Editing a minibinder against a DPANN PIN domain protein

The target is a PIN domain-containing protein from the DPANN group.

Target sequence: MSEGRYFYDTNAICEILKGNPAYKERSKAGGSTTLFNLAELNYSLKRQGKERADEQTTDYASCLVDVTVADVLEAMSLRVMRRAFSVPDAIGYVVAKRLGLKFLTGDKEFQGMDNVEFVK

Starting binder sequence: NEALERAKKAAEGMNMKELMKAIQGLLVLLFILERMEPEEEEKEEVEETKDIAIELAMFVSRLYLEKEAQ

Co-folded model of the target and the binder:
């Protein structure tokens, strides 16, 4: 039951869209993301010249969860201690922990951290 | 520094709606700064700007939560 419920970072969504087999079951398990991740996704897809960037981004709108001010405060504190974390990832990690979701990422900076599922 | 302290004082006079807009604006700024590819001589200035924005975002968020609790 909901064991595969994930928080999708931007890279995870990109890999799902590419059809990476490593993400197939994790995509089926379902998950959440934030507007910061969708902004990053849409920008990345547009830089790659993807004609369906808006549609692909909007397909994930149903996965959106709110970010609270408390989340922002905690994420900024984390970013101070871990300068290698991007702001969307710091926020996503904090949100994932608050919601009991596994933070799904390919960023090795998160490898070995609590509540993270790292996928190469 | 002097700019950061002036910004903190300005934030102390803001209501909840203004504080939320400030938080949102600071996050947008951080997103933009992380996507920049500055020239070598500008890299330190960009990193300092990021540090200031992070500090201010924490300060403004703390103010918001304090007002919310009242």
């Amino acid at each position: 039951m909901s064991e595969g419920r994930y928080f999708y970072d931007t890279n995870a969504i990109c890999e799902i869209l590419k059809g990476n087999p490593a993400y197939k079951e994790r995509s089926k398990a379902g998950g959440s993301t934030t507007l910061f991740n969708l902004a990053e996704l849409n920008y990345s897809l547009k830089r790659q010249g993807k004609e369906r960037a808006d549609e692909q981004t909007t397909d994930y709108a149903s996965c959106l969860v709110d970010v609270t001010v408390a989340d922002v405060l905690e994420a900024m504190s984390l970013r101070v201690m871990r300068r290698a974390f991007s702001v969307p990832d710091a926020i996503g990690y904090v949100v994932a922990k608050r919601l009991g979701l596994k933070f799904l990422t390919g960023d090795k900076e998160f490898q070995g951290m609590d509540n993270v599922e790292f996928v190469k | 520094n002097e700019a950061l302290e002036r910004a903190k004082k300005a934030a102390e006079g803001m209501n909840m709606k203004e504080l939320m807009k400030a938080i949102q604006g600071l996050l947008v700024l951080l997103f933009i700064l992380e996507r920049m590819e500055p020239e070598e001589e500008e890299k330190e200035e960009v990193e300092e700007t990021k540090d200031i924005a992070i500090e201010l975002a924490m300060f403004v968020s703390r103010l918001y939560l304090e007002k919310e609790a009242q």

The structures and effects described here come from a prediction model rather than from measurement, and real binding may differ.

The first step, Leu27→Lys in the binder's second helix, is predicted to destabilize the complex severely. In the starting design, the leucine rests against the target's Phe36, Val72 and Met76. With lysine, the model cannot place the binder with confidence, probably because a charged group would have to give up water to enter this greasy patch. The starting design remains the template, the best design so far and the one that receives the next edit.

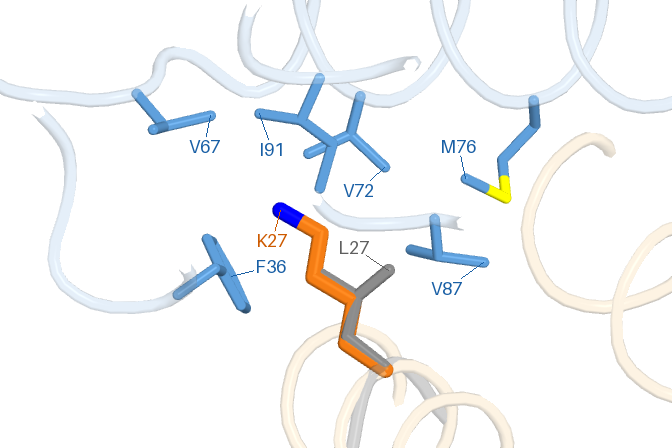
Leu27→Lys overlaid on the template's pose near the target's Phe36, Val72 and Met76, with the old side chain gray, the new one orange and target residues blue. The close-ups each come from a single predicted structure, whose polar contacts are dashed; the description keeps to bonds found in a majority of the models.

Next comes Arg35→His, also in the second helix, which is predicted to stabilize the complex greatly. The arginine lies against the target's Glu40 and Tyr43 and forms a salt bridge with Glu40. Histidine keeps both neighbors and replaces the salt bridge with a hydrogen bond. Elsewhere, the binder's Glu37 gains a salt bridge to the target's Arg47, and its Leu65 reaches the target's Leu73. The benefit may come from a compact side chain letting the binder settle differently. This variant becomes the template.

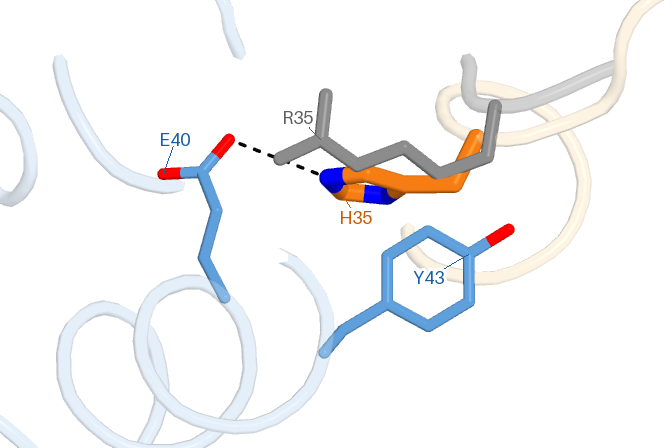
Arg35→His beside the target's Glu40 and Tyr43.

Step 3 combines Leu27→Phe and Glu34→Arg in the second helix with Asp51→Ser and Arg62→Gln in the third. Together they are predicted to destabilize the complex badly, and the template is unchanged. In the template, Leu27 meets the target's Phe36 and Val72, while Glu34 lies against its Ser86 and Val87 and hydrogen bonds to the Val87 backbone. Asp51 pairs with the target's Arg83, and Arg62 only grazes its Leu73. The variant has no reliable pose. Removing two acids that face a basic part of the target is a plausible cause, but no single edit can be blamed.

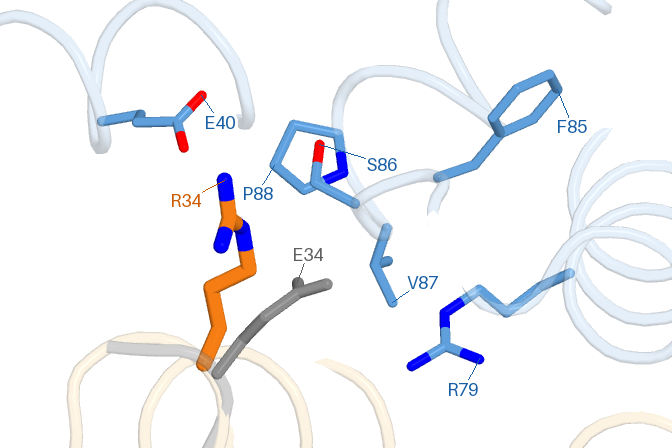
Glu34→Arg overlaid on the template's pose, with the target's Arg79, Ser86 and Val87.

With Tyr64→Val, in the third helix, the prediction is a far less stable complex. The tyrosine covers the target's Val69, and the valine variant cannot be placed with any certainty. Valine is hydrophobic too, but it may be too short to span the gap, and its branching close to the backbone suits a helix poorly. Tyr64 stays.

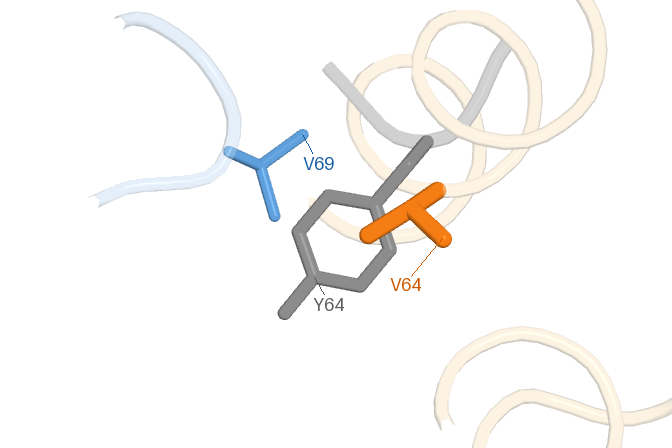
Tyr64→Val next to the target's Val69.

Ser61→Val, one turn earlier in that helix, is predicted to cause a large loss of stability. The serine sits against the target's Leu73, so a hydrophobic replacement might seem natural, yet the model no longer settles on a binding mode. The helix probably passes too close to the target here to accommodate a branched side chain. The template keeps its serine.

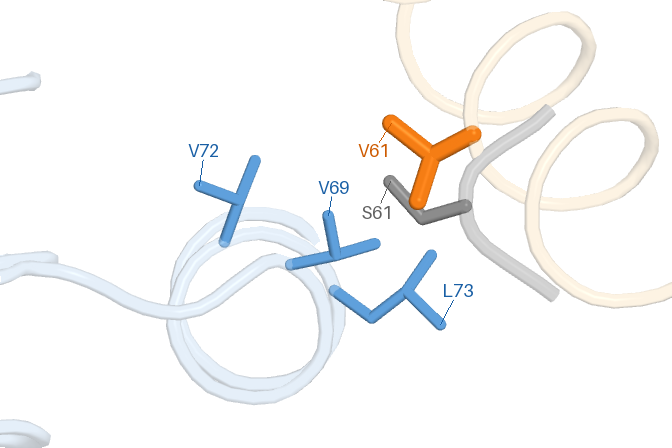
Ser61→Val with the target's Val69, Val72 and Leu73.

Step 6 makes Leu30→Tyr in the second helix and Lys50→Arg, Ile54→Asp and Met58→Phe in the third. The set is predicted to destabilize the complex sharply and is dropped. Beforehand, Leu30 brushes the target's Met76 and Val87, and Lys50 sits near the like charge of its Arg79. Ile54 rests on the target's Met76 and Arg79, and Met58 spreads across its Leu73, Met76, Ser77 and Val80. No dependable pose survives the edits. A charge at 54 or a rigid ring in place of flexible methionine could each disturb this packing, though their effects cannot be separated here.

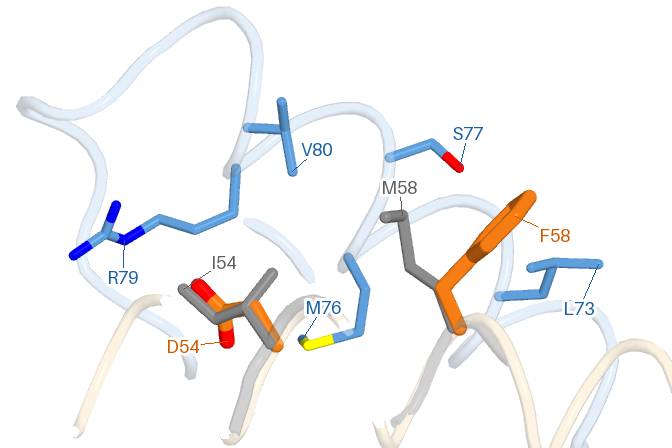
Met58→Phe and Ile54→Asp overlaid on the template's pose, facing the target's Leu73, Met76, Arg79 and Val80.

Ile54→Glu on its own is predicted to make the complex much less stable. The isoleucine's contacts with the target's Met76 and Arg79 give way to an uncertain pose. Although an acid could in principle pair with Arg79, the result suggests that nonpolar cover for Met76 matters more at this position. Ile54 is retained.

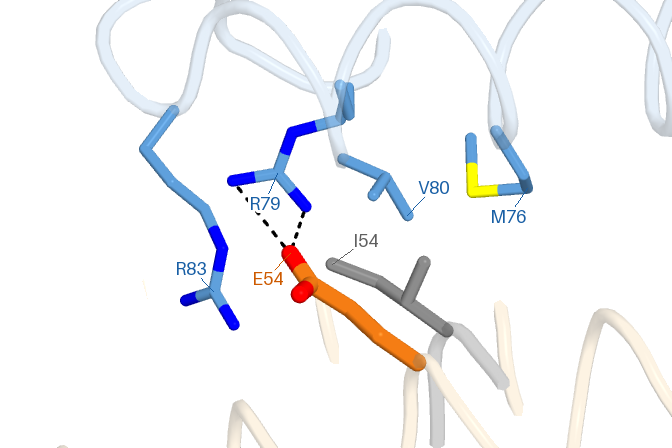
Ile54→Glu among the target's Met76, Arg79, Val80 and Arg83.

Back in the second helix, Ile23→Tyr is predicted to destabilize the complex heavily. The isoleucine touches the target's Val69, and with tyrosine the binder has no well-defined placement. A long ring with a polar tip may not fit where a compact aliphatic group does. The edit is discarded.

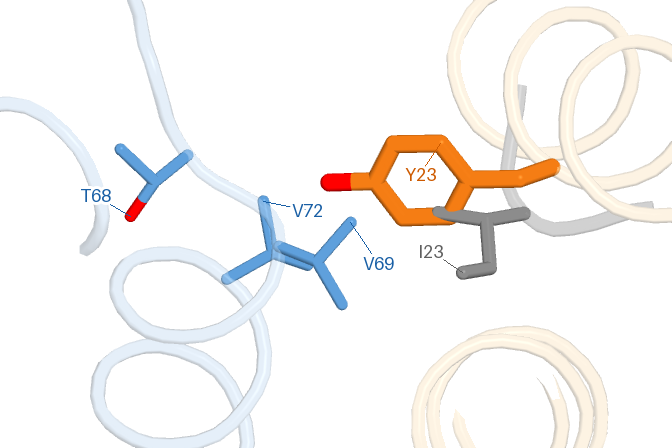
Ile23→Tyr near the target's Thr68, Val69 and Val72.

For Leu65→Phe, near the end of the third helix, the model predicts a steep fall in stability. The leucine nestles among the target's Val69, Ala70 and Leu73, whereas the phenylalanine variant cannot be docked convincingly. Both side chains are hydrophobic, so size and shape are the likelier problem. The template stays as it is.

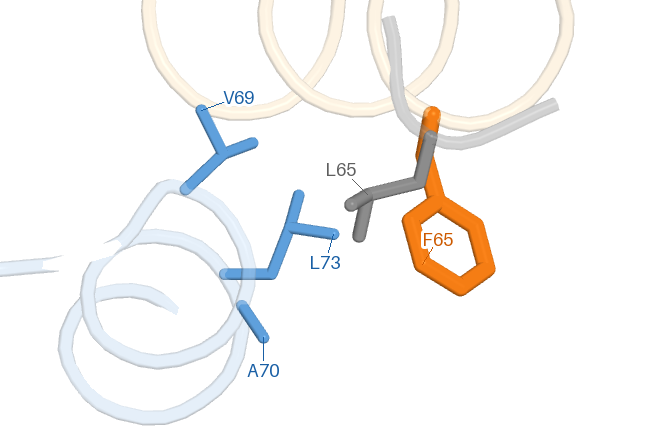
Leu65→Phe with the target's Val69, Ala70 and Leu73.

Step 10 is Glu34→Met, in the second helix, and it is predicted to destabilize the complex markedly. The glutamate lies along the target's Ser86 and Val87 and hydrogen bonds to the backbone of Val87. Methionine is similar in length but is a poor substitute for a carboxylate as an acceptor, and the pose becomes unreliable. That backbone bond, with the target's Arg79 close by, probably makes this a site for an acid. Glu34 is kept.

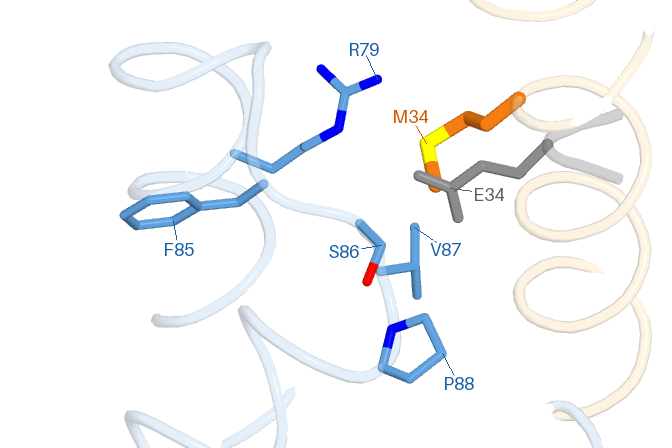
Glu34→Met beside the target's Arg79, Ser86 and Val87.

Lys50→Ile, in the third helix, is predicted to stabilize the complex. The lysine holds a positive charge near the target's Arg79, while the neutral isoleucine makes only glancing contact with that residue. With so little new packing, relief of charge repulsion is the likely explanation. The template now carries Ile50 as well as His35.

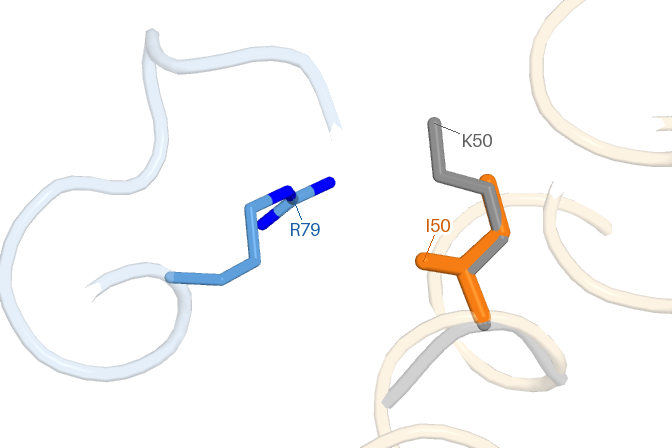
Lys50→Ile next to the target's Arg79.

Step 12, His35→Arg, restores the original residue and is predicted to destabilize the complex. Arginine again forms a salt bridge with the target's Glu40 in place of histidine's hydrogen bond, and still lies against Glu40 and Tyr43. The binder's Leu27 picks up the target's Met76, but its Leu65 loses the target's Leu73. This agrees with step 2 and suggests that a salt bridge need not outweigh the fit of the interface as a whole. His35 remains in the template.

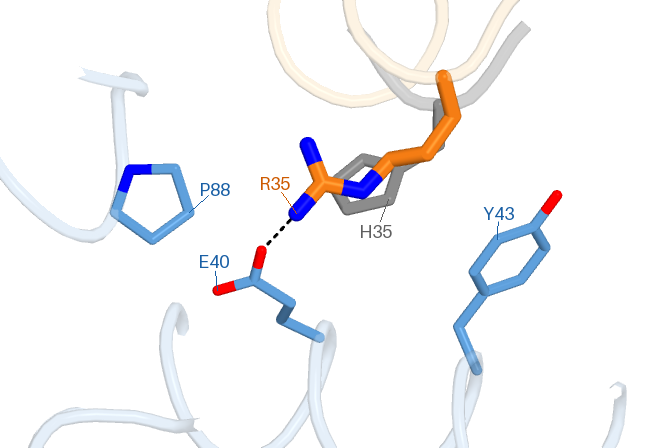
His35→Arg with the target's Glu40, Tyr43 and Pro88.

The next step joins Leu30→Phe in the second helix to Asp51→Ala, Ile54→Tyr and Arg62→Ser in the third. A much less stable complex is predicted, and none of these edits is carried forward. In the template, Leu30 contacts the target's Val87, Asp51 pairs with its Arg83, Ile54 covers its Met76 and Arg79, and Arg62 leans on its Leu73. The variant's placement is unresolved. Crowding by the new rings and removal of the salt bridge are both possible causes.

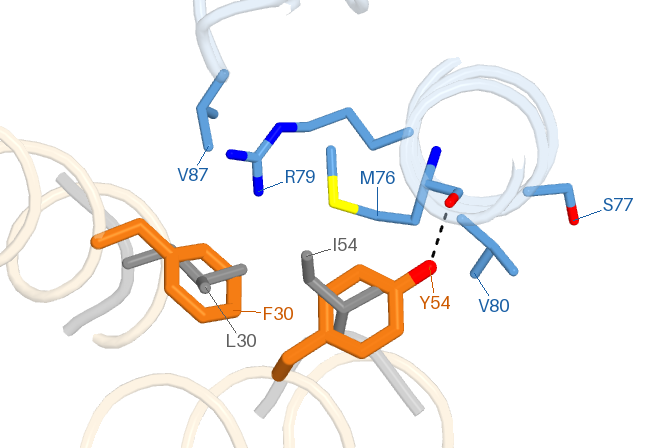
Ile54→Tyr and Leu30→Phe near the target's Met76, Arg79, Val80 and Val87.

Glu34→Asp is predicted to leave the stability of the complex essentially unchanged. In the current template, the glutamate forms a salt bridge with the target's Arg79 as well as the hydrogen bond to its Val87 backbone. Aspartate preserves both and still touches the target's Ser86. It loses the packing against Val87, while the binder's Phe31 gains contact with the target's Pro88. Taken with the methionine result, this suggests that the carboxylate matters more than side-chain length. With no clear gain, the template keeps Glu34.

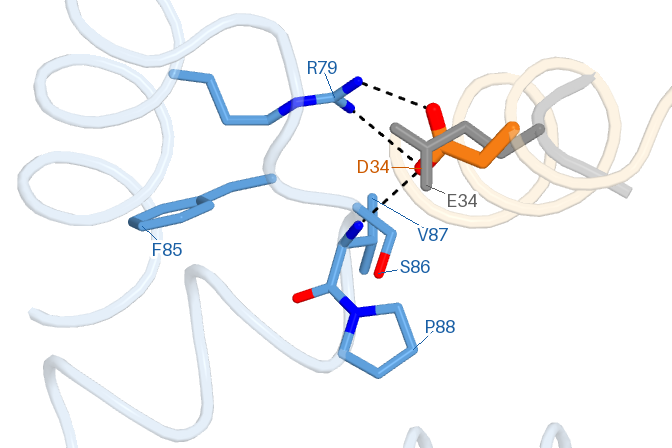
Glu34→Asp beside the target's Arg79, Ser86 and Val87.

Step 15 brings together Leu29→Arg and His35→Arg in the second helix and Ala57→Leu and Ser61→Ala in the third. The combination is predicted to stabilize the complex and becomes the template. Position 29 has no lasting contact with the target before or after, and Arg35 trades the hydrogen bond to the target's Glu40 for a salt bridge. Where Ala57 touches only the target's Met76, leucine also reaches its Val72. Ala61 keeps the contact with the target's Leu73, and the binder's Met58 loses the target's Ser77.

Since His35→Arg alone is unfavorable, the other edits presumably compensate for it or change its setting. Leu57 may fill spare hydrophobic space, and alanine at 61 favors a helix while staying smaller than valine, but neither edit is tested separately.

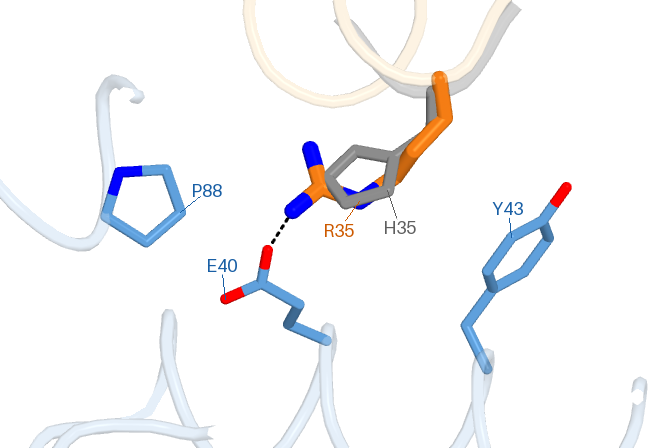
His35→Arg in step 15, with the target's Glu40, Tyr43 and Pro88.

Leu30→Ile, in the second helix, is predicted to lower the stability of the complex. Both isomers contact the target's Val87, so the local contacts do not explain the difference. Farther away, the binder's Phe31 gains the target's Pro88, its Met58 exchanges the target's Val80 for Ser77, and its Leu65 loses the target's Leu73. Moving the branch point may nudge the helices into a poorer fit. Leu30 stays.

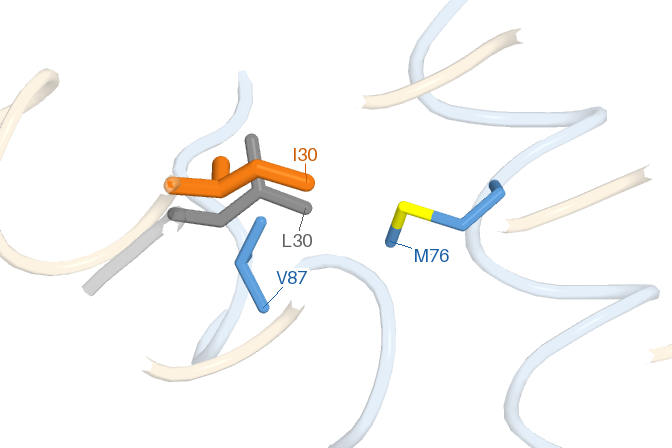
Leu30→Ile with the target's Met76 and Val87.

Step 17 pairs Met20→Gly and Glu34→Thr in the second helix with Arg62→Met and Leu65→Trp in the third. These edits are predicted to destabilize the complex severely, so the template stands. Before them, Met20 lies on the target's Val69, Glu34 engages its Arg79, Ser86 and Val87, Arg62 skims its Leu73, and Leu65 fits among its Val69, Ala70 and Leu73. Afterward the model finds no trustworthy arrangement. Losing the acid at 34 and enlarging 65 echo steps 10 and 9, and glycine can loosen a helix, but each edit's share is unknown.

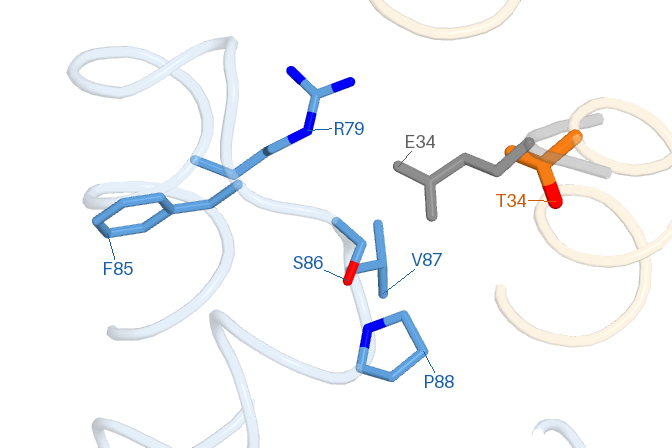
Glu34→Thr overlaid on the template's pose, near the target's Arg79, Ser86 and Val87.

Another step makes Leu27→Met and Phe31→Trp in the second helix, Glu37→Leu in the following loop and Ala61→Leu in the third helix. The predicted result is a large drop in stability, and the set is not adopted. In the template, Leu27 contacts the target's Phe36 and Val72, Phe31 its Ala39 and Glu40, and Ala61 its Leu73, while Glu37 pairs with its Arg47. The variant's pose is too uncertain to interpret. Extra bulk at 31 or 61 could cause crowding, and leucine at 37 cannot make the salt bridge, but none of these is isolated.

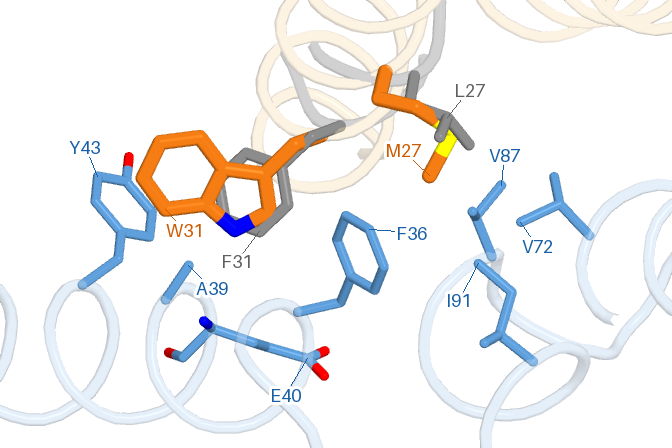
Phe31→Trp and Leu27→Met among the target's Phe36, Ala39, Glu40 and Val72.

The best design overall is the template from step 15, which has a confidently modelled interface and is predicted to form a far more stable complex than the starting design. It differs from the start by Leu29→Arg, Lys50→Ile, Ala57→Leu and Ser61→Ala, with position 35 back at arginine.

Final binder sequence: NEALERAKKAAEGMNMKELMKAIQGLLVRLFILERMEPEEEEKEEVEETIDIAIELLMFVARLYLEKEAQ

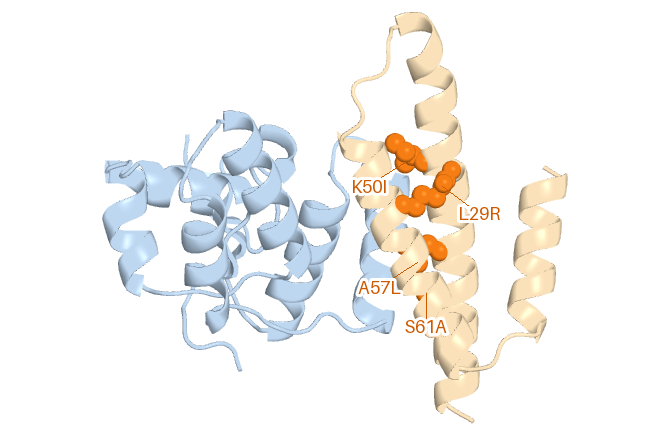
The whole final complex, with the target pale blue, the binder pale orange and the side chains that differ from the start shown as orange spheres.

For this target, the predictions favor two binder helices fitted closely to the hydrophobic surface formed by the target's Phe36, Val69, Val72, Leu73, Met76, Val80 and Val87. On the binder, they favor aliphatic side chains at Ile23, Leu27, Leu30, Ile54 and Leu65, a large aromatic one at Tyr64 and a small one at 61. Met20, Phe31, Leu57 and Met58 complete the packing, although their individual contributions are untested.

Around that core, the predictions favor an acid at binder position 34, either glutamate or aspartate, to meet the target's Val87 backbone and Arg79, and a neutral isoleucine over lysine at 50. The best design also pairs its Glu37 with the target's Arg47, and its Glu47 and Asp51 with the target's Arg83. Binder position 35 faces the target's Glu40 and Tyr43, where histidine beats arginine in both direct comparisons, though it is untried in the final design. The changes to avoid, according to the model, are charges at 27 or 54, aromatic rings at 23 or 65, branching next to the backbone at 30, 61 or 64, and loss of the carboxylate at 34.